The target was the CarD-like/TRCF RNAP-interacting domain-containing protein from a Clostridiales bacterium.

Target sequence: MFEIGEKIFYPMHGAGVIVDIQEKEILNQVEKFYIAKMPGEVKLMLPVKSAENLGLRPLVSEEEANRYNLFTIR

Starting antibody Fv, with its heavy chain (HC) and light chain (LC) each numbered sequentially: VH: QVQLQQSGAEVMKPGASVKISCKGTGYTTSINEIEWVKQRPGHGLERIGEIDIKANVPNYNEKFRGKATFTADKSSKTAYMQLSSLTSEDSAVYYCARPYDILSPMLYWGQGTSVTVSS VL: DVLMTQTPLSLPVSLGDQASISCRSSQSLLDINGNNNLEWYLQKPGQSPKLLIYKASNRASGVPDRFSGSGSGTDFTLKISRVEAEDLGVYYCFQIQQSPFTFGGGTKLEIK

Computed backbone of the complex, before any changes:
């Protein structure tokens, strides 16, 4: 569960921040969505229930990212 | 009804700094984003950037990085923009604006704050 | 940056005329969802700007139906079917396709 202000990573968009959590009615059901702001001021709306399955991850430290090869070394 | 109340006009010397406030008042379902727009006489409108108030995360047009600094106080529904190292190019009317919802256009605009930088 | 070019710079009209304002972008404003990320704002004399149109063709709440937006990709038009005195001011297009988000240079609608 991600919080507003939390730094995150999303595949193909890179590092961003959770800026809001909203409820929306879709097909007569209320669903929760993360609103994330990504590089270039791109906004993503991700279902809370499936966000991690779609690849949403907390932004890890550089040390942890290097252990898992999450950063490109140049 | 949502209203944005900005601080009053400022007359400043070159090299000084100025801090402009923008306070949300009235009814709103979401106040989590404030946009800042510059209007120089004869130069139209220029978006400076925005701050996400709930997240307290600023986003700047690169042209204004180092010139403008955004901060916010969520509890008082107030956003601030500080302009540093003022020059005559900074003489303008500055607007704050916000959407009805974070996914919406700039629907509500403040009344504007005039900043005049005189030698 | 996306350059936004508005024409004309000044548009003198008589009340009751039709008015047409052009906005052209240096890059396409059409997104993957099929929306054109183009807005129109009106700044009346002595006032702050106000939203008229979003997504190129949708009128904001309370905007009279004499205002209509059209266009796609790089060419956009705002039309006013019968100009009224309250319509006078400066019209700006604004793109939100690519950061930094940028305004057009403005079109002043004024009485002949």
């Amino acid at each position: 569960m991600f919080e507003i202000g939390e730094k995150i990573f999303y595949p193909m968009h890179g590092a961003g921040v959770i800026v809001d959590i909203q409820e929306k009615e879709i097909l007569n059901q209320v669903e929760k969505f993360y609103i994330a702001k990504m590089p270039g001021e791109v906004k993503l709306m991700l279902p809370v229930k499936s966000a991690e399955n779609l690849g949403l991850r907390p932004l890890v430290s550089e040390e942890e990212a290097n252990r898992y090869n999450l950063f490109t070394i140049r | 009804q949502v209203q944005l109340q900005q601080s009053g006009a400022e007359v400043m010397k070159p090299g000084a700094s100025v801090k402009i406030s923008c306070k949300g008042t009235g009814y709103t379902t979401s106040i989590n984003e404030i946009e800042w727009v510059k209007q120089r006489p004869g130069h139209g409108l220029e978006r400076i950037g925005e701050i996400d108030i709930k997240a307290n995360v600023p986003n700047y047009n690169e042209k204004f990085r180092g010139k403008a600094t955004f901060t916010a106080d969520k509890s008082s529904k107030t956003a601030y923009m500080q302009l540093s190292s003022l020059t005559s190019e900074d003489s303008a009317v500055y607007y704050c604006a916000r959407p009805y919802d974070i996914l919406s256009p700039m629907l509500y605009w403040g009344q504007g704050t005039s900043v005049t930088v005189s030698s | 940056d996306v350059l936004m070019t508005q024409t004309p710079l000044s548009l003198p009209v008589s009340l009751g005329d039709q008015a047409s304002i052009s906005c052209r972008s240096s890059q396409s404003l059409l997104d993957i969802n099929g929306n054109n990320n183009l807005e129109w704002y009106l700044q009346k004399p002595g006032q702050s700007p106000k939203l008229l149109i979003y997504k190129a063709s949708n009128r904001a709440s309370g905007v009279p139906d004499r205002f209509s937006g059209s266009g796609s990709g790089t060419d956009f038009t705002l039309k006013i079917s019968r100009v009224e005195a309250e319509d006078l001011g400066v019209y700006y297009c604004f793109q939100i396709q690519q950061s930094p988000f940028t305004f057009g240079g403005g079109t002043k609608l004024e009485i002949k």

All structures and binding outcomes described here were computed, not measured.

## Round 1: HC 52 and 59

Following the changes of HC aspartate 52 to threonine and HC asparagine 59 to histidine, the target was predicted to be bound better than by the starting design, and the variant became the current lead.

Thr52 kept the contact with target Val19 but gave up a salt bridge to target Lys37. Where Asn59 had only rested against target Glu41, His59 also formed a hydrogen bond, and HC Leu103 now reached target Lys43. These gains may have outweighed the lost charge pair, although neither change was tested alone.

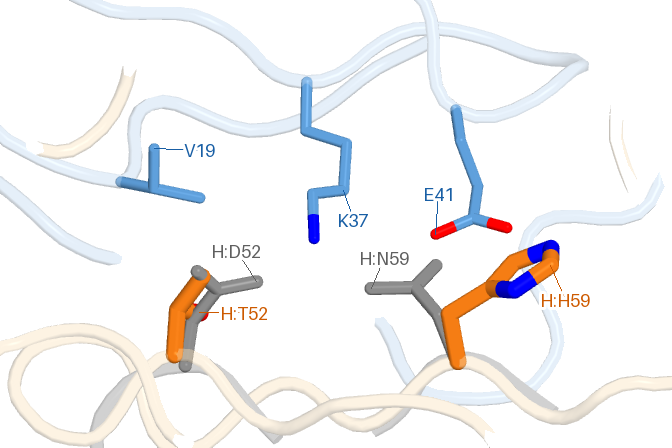
HC aspartate 52 to threonine and asparagine 59 to histidine, with old side chains gray, new ones orange, and target Val19, Lys37 and Glu41 blue. Here and below, any dashes link polar atoms that lie close in one sampled model; a bond that most other predictions lack is treated as absent in the text.

## Round 2: LC 101

For LC phenylalanine 101 to leucine, the prediction was reduced binding, and the lead stood. The phenyl ring had lain against target Glu41, whereas leucine scarcely reached it. A smaller, branched side chain probably could not supply the same broad packing surface.

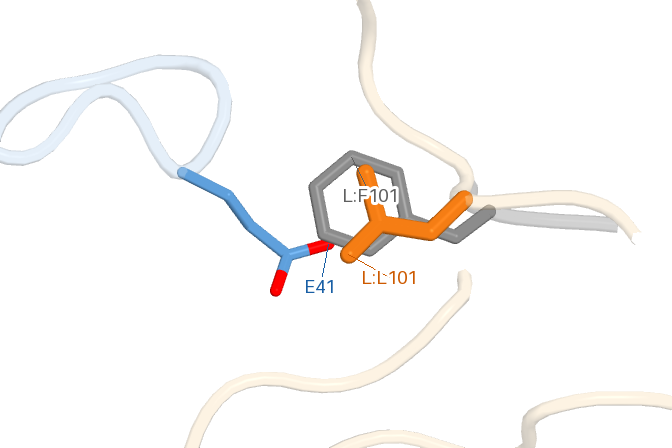
LC phenylalanine 101 to leucine, beside target Glu41.

## Round 3: HC 32 and 33

With HC asparagine 32 to arginine and HC glutamate 33 to glutamine, the antibody was expected to bind far less avidly, and both changes were dropped.

Asn32 had hydrogen-bonded to the backbone of target Val19, and Glu33 had formed a salt bridge with target Lys43. The variant could not be placed reliably on the target. Removing an acid and adding a base near the target's lysines was plausibly unfavorable.

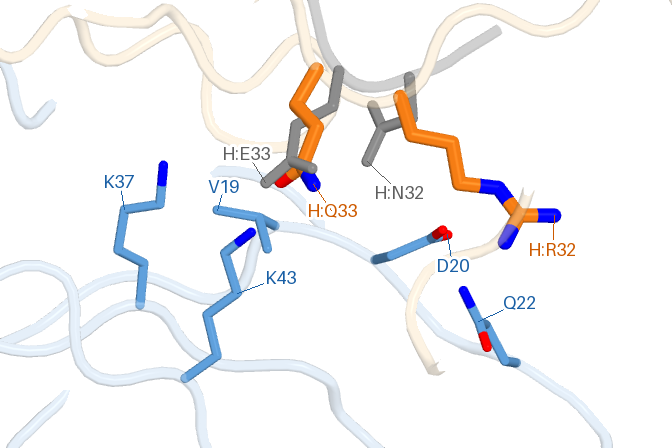
HC asparagine 32 to arginine and glutamate 33 to glutamine, overlaid on the earlier pose with target Val19, Asp20 and Lys43.

## Round 4: HC 58 and 102

Judged against the current lead, the variant with HC proline 58 to aspartate and HC isoleucine 102 to valine had a firmer predicted hold, and it took the lead.

Position 58 made no lasting contact before or after. The shorter Val102 stayed against target Ile35 but lost its packing and backbone hydrogen bond with target Lys43. Meanwhile, HC Glu50 gained a salt bridge to that lysine and contact with target Lys37. The benefit may therefore have been indirect, and could not be assigned to either change.

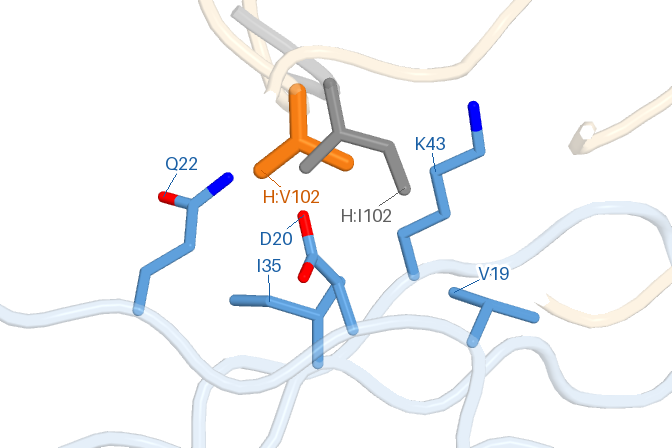
HC isoleucine 102 to valine, near target Gln22, Ile35 and Lys43.

## Round 5: HC 32 and 50

After HC asparagine 32 to serine and HC glutamate 50 to valine, predicted binding was far worse, and the lead was retained.

Asn32 had only grazed target Val19 and Asp20, and serine found no stable partner. Glu50, although close to the like-charged target Glu41, had formed salt bridges with target Lys37 and Lys43. Valine instead met target Glu3 in a shifted pose, which also parted HC Lys54 from target Asp20 and HC Asp101 from target Lys24. The acid at 50 may have helped orient the antibody.

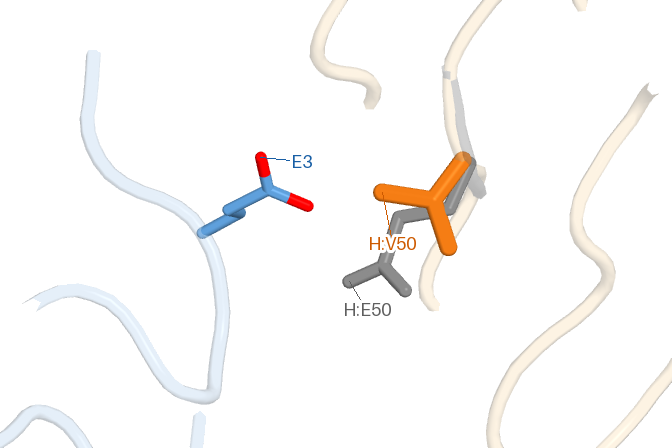
HC glutamate 50 to valine near target Glu3, with the earlier binder overlaid on the new pose.

## Round 6: HC 55

HC alanine 55 to methionine drew a prediction of greatly reduced binding and was discarded. Alanine's methyl group had sat against target Val19, but methionine lay against target Ile4 and Gly5 instead. Contacts disappeared between HC Lys54 and target Ile4, HC Leu103 and target Met45, and LC Ser99 and target Gly40. The longer side chain apparently could not fit without unsettling the wider interface.

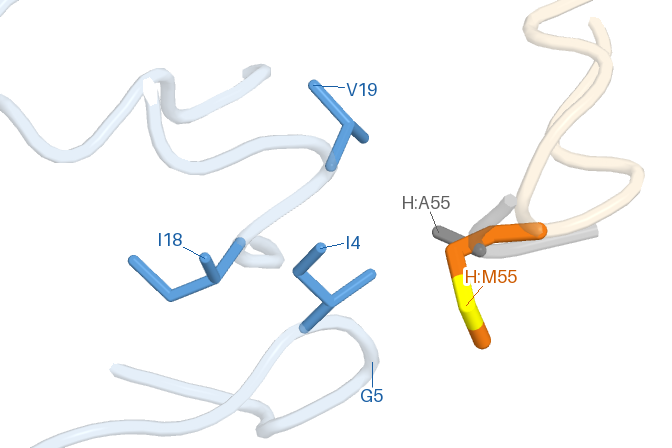
HC alanine 55 to methionine, among target Ile4, Gly5, Ile18 and Val19.

## Round 7: HC 58 and LC 99

With HC aspartate 58 to serine and LC serine 99 to leucine, much weaker binding was expected, so the lead remained.

Asp58 had no persistent contact, whereas Ser99 had nestled against target Gly40 and Glu41 and hydrogen-bonded to the latter. No dependable pose emerged for the variant. Leucine's bulk and lack of a hydroxyl offered the likelier explanation, though the pairing left this unproven.

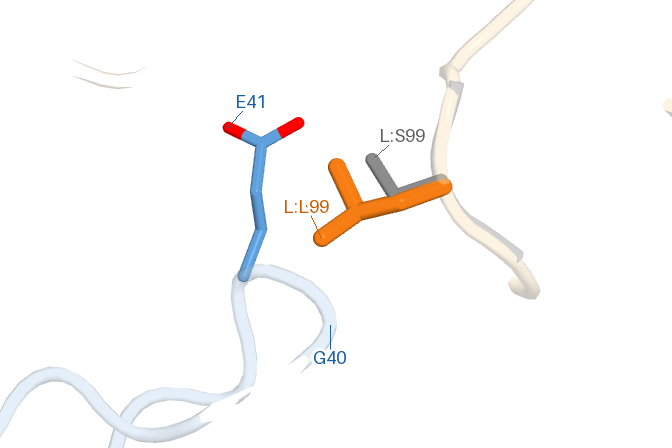
LC serine 99 to leucine, superimposed on the earlier pose beside target Gly40 and Glu41.

## Round 8: LC 99

Relative to the current lead, LC serine 99 to asparagine gave a far looser modeled hold and was not kept. Asparagine still touched target Glu41, but its hydrogen bond went to the backbone of target Gly40. Polarity alone thus seemed insufficient. Serine's small size or its bond to Glu41 may have mattered, although this modest rearrangement did not fully explain so large a loss.

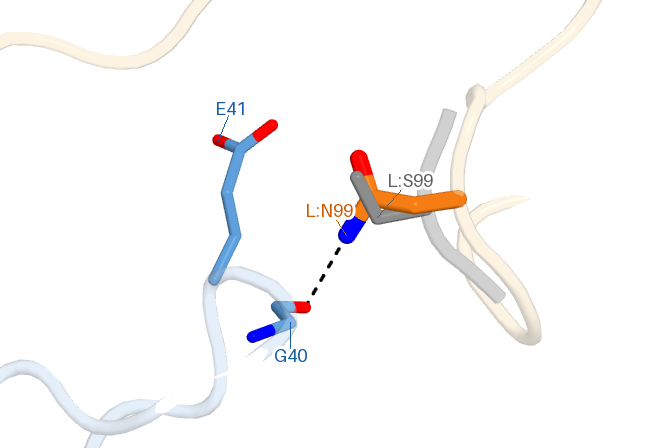
LC serine 99 to asparagine, with target Gly40 and Glu41.

## Round 9: LC 101

Following LC phenylalanine 101 to tyrosine, the target was predicted to be bound about as well as before, and phenylalanine stayed.

Tyrosine preserved the packing against target Glu41 and added a hydrogen bond to its backbone. Possibly offsetting this, HC Glu50 lost its packing against target Lys37, as did LC Ser99 against target Gly40. Together with the leucine result, this suggested that the aromatic ring was the useful feature.

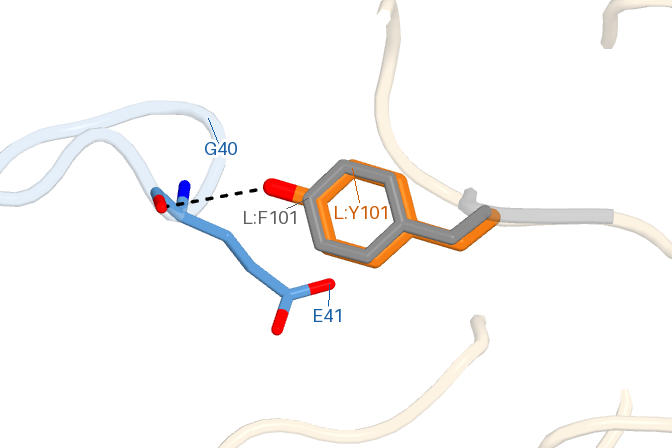
LC phenylalanine 101 to tyrosine, next to target Gly40 and Glu41.

## Round 10: HC 30 and 101

For HC serine 30 to arginine with HC aspartate 101 to glycine, the computed result was reduced binding, and neither was adopted.

Position 30 had no steady partner in either form, while glycine removed the salt bridge from Asp101 to target Lys24. That loss, a more flexible loop or the added positive charge could each have contributed.

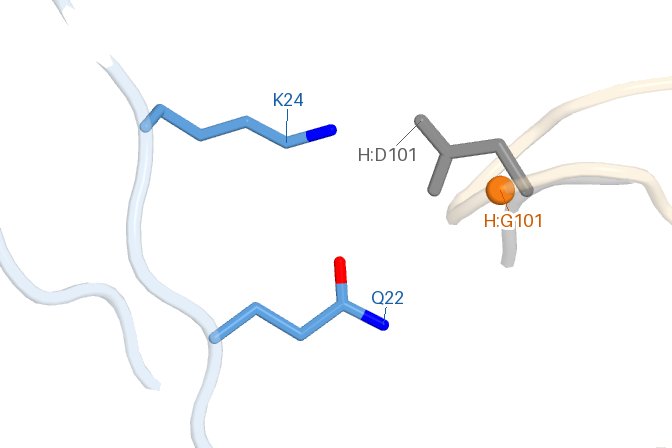
HC aspartate 101 to glycine, near target Gln22 and Lys24.

## Round 11: HC 103 and LC 99

With HC leucine 103 to tyrosine and LC serine 99 to tyrosine, the antibody was expected to bind far less avidly, and the lead was unchanged.

Leu103 had rested on target Lys43 and Met45, and Ser99 on target Gly40 and Glu41. The variant's placement was too uncertain to assign contacts. Crowding at LC 99 would fit the leucine and asparagine results there, but the ring at HC 103 may also have interfered.

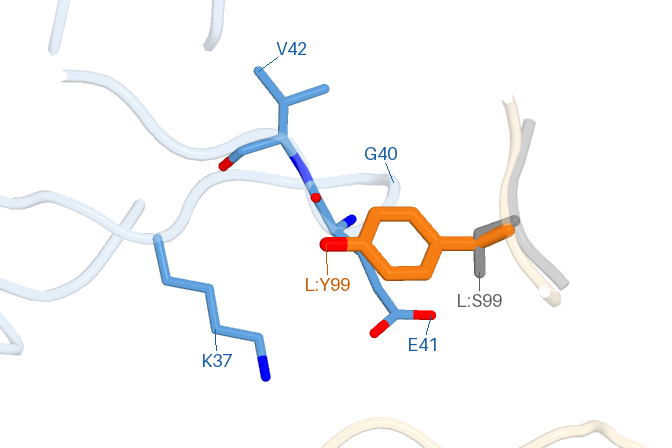
LC serine 99 to tyrosine, overlaid on the earlier pose among target Lys37, Gly40, Glu41 and Val42.

## Round 12: HC 30 and 32

Judged against the current lead, HC serine 30 to asparagine with HC asparagine 32 to aspartate left the predicted hold about the same, and neither was carried forward.

Neither new side chain engaged the target steadily, but contacts moved elsewhere. HC Glu50 lost its packing on target Lys37 and its bridge to target Lys43, while HC Thr52 and the HC Val102 backbone gained hydrogen bonds to those respective lysines. HC Asp101 traded its bridge to target Lys24 for a hydrogen bond to target Gln22. The exchanges apparently balanced.

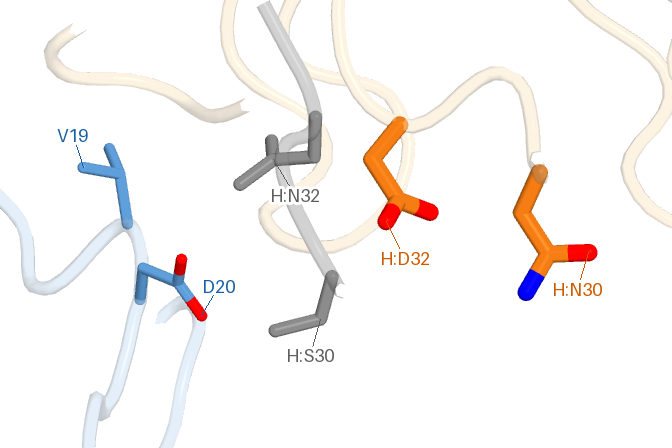
HC serine 30 to asparagine and asparagine 32 to aspartate, with target Val19 and Asp20.

## Round 13: HC 52

Following HC threonine 52 to phenylalanine, predicted binding improved, and this variant became the current lead.

Threonine had packed only against target Val19, whereas phenylalanine also covered target Lys37 and Lys43. Lysine carries its charge at the end of a hydrocarbon stem, so these residues could offer a nonpolar bed for a ring. The added packing seemingly outweighed HC Glu50's loss of packing on Lys37 and of its salt bridge to Lys43.

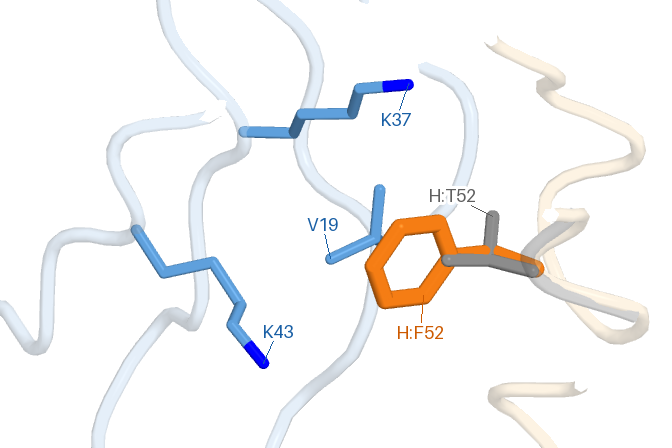
HC threonine 52 to phenylalanine, with target Val19, Lys37 and Lys43.

## Round 14: HC 56 and 101

For HC asparagine 56 to tyrosine with HC aspartate 101 to asparagine, the prediction was essentially unaltered binding, and the lead stood.

Position 56 made no stable contact either way. Asn101 lost the salt bridge to target Lys24, while HC Glu50 regained its bridge to target Lys43. The Lys24 pairing therefore looked replaceable, and was perhaps not the whole explanation for round 10.

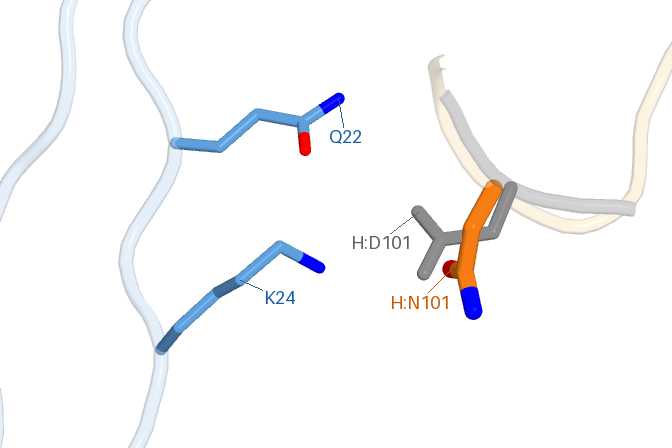
HC aspartate 101 to asparagine, beside target Gln22 and Lys24.

## Round 15: HC 52 and 103

With HC phenylalanine 52 to leucine and HC leucine 103 to glutamate, far less avid binding was expected, and the pair was rejected.

Leu52 kept contact with target Val19 and Lys37 but not Lys43. Glu103 also lost hold of that lysine, despite its complementary charge. The pose shifted: HC Glu33 paired with target Lys37, HC Ala55 slid from target Val19 to Val17, and HC Lys54 left target Asp20. Loss of nonpolar cover over Lys43 may have let the antibody slip.

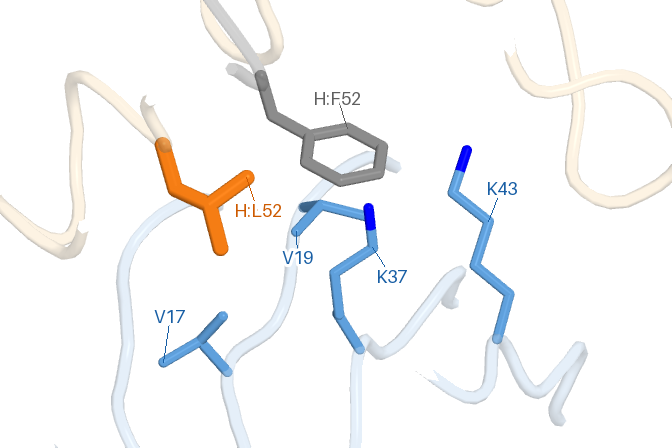
HC phenylalanine 52 to leucine, among target Val17, Val19, Lys37 and Lys43.

## Round 16: HC 33 and 55

Compared with the current lead, the variant with HC glutamate 33 to glutamine and HC alanine 55 to tryptophan had a much looser computed hold and was set aside.

Its pose could not be established. Glutamine could not reproduce Glu33's salt bridge to target Lys43, and tryptophan was probably too large for alanine's place against target Val19, as methionine had seemed to be. Either change might have caused the loss.

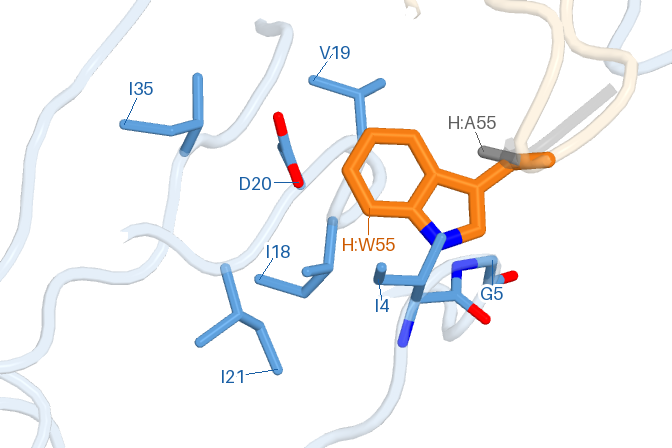
HC alanine 55 to tryptophan, superimposed on the earlier pose near target Ile4, Gly5, Ile18 and Val19.

## The resulting design

The best design was the lead from round 13, predicted to bind far better than the start through a confidently modeled interface. It carried HC aspartate 52 to phenylalanine (by way of threonine), proline 58 to aspartate, asparagine 59 to histidine and isoleucine 102 to valine, with the LC unchanged.

Final sequences: VH: QVQLQQSGAEVMKPGASVKISCKGTGYTTSINEIEWVKQRPGHGLERIGEIFIKANVDHYNEKFRGKATFTADKSSKTAYMQLSSLTSEDSAVYYCARPYDVLSPMLYWGQGTSVTVSS VL: DVLMTQTPLSLPVSLGDQASISCRSSQSLLDINGNNNLEWYLQKPGQSPKLLIYKASNRASGVPDRFSGSGSGTDFTLKISRVEAEDLGVYYCFQIQQSPFTFGGGTKLEIK

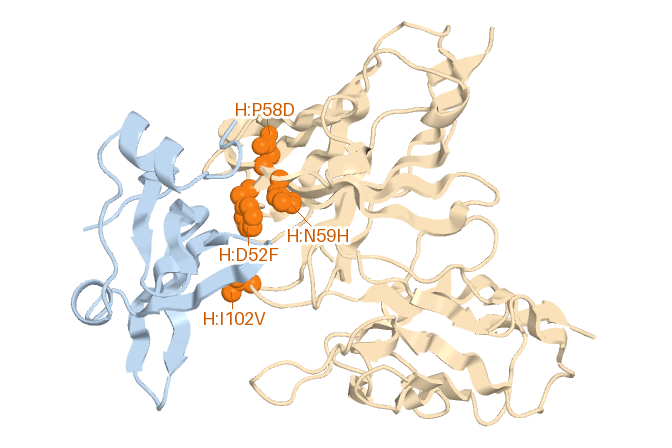
The final complex, with the target pale blue, the binder pale orange and side chains that differ from the start as orange spheres.

The predictions favored nonpolar cover over the target's strands: an aromatic ring at HC 52 across target Val19, Lys37 and Lys43, a small alanine at HC 55 against Val19, and aliphatic residues at HC 102 and 103 against Ile35 and Lys43. Around target Glu41, they favored a small hydrogen-bonding serine at LC 99 and an aromatic ring at LC 101, accompanied by a hydrogen bond from HC His59 and a salt bridge from HC Arg47, which was never varied.

The preferred design also paired HC Glu33 with target Lys43 and the untested HC Lys54 with target Asp20, and it retained HC Glu50. Support for the acids at HC 33 and 50, and for leucine at HC 103, came only from paired changes. The predictions argued against replacing those residues, enlarging HC 55 or LC 99, or removing the ring at LC 101.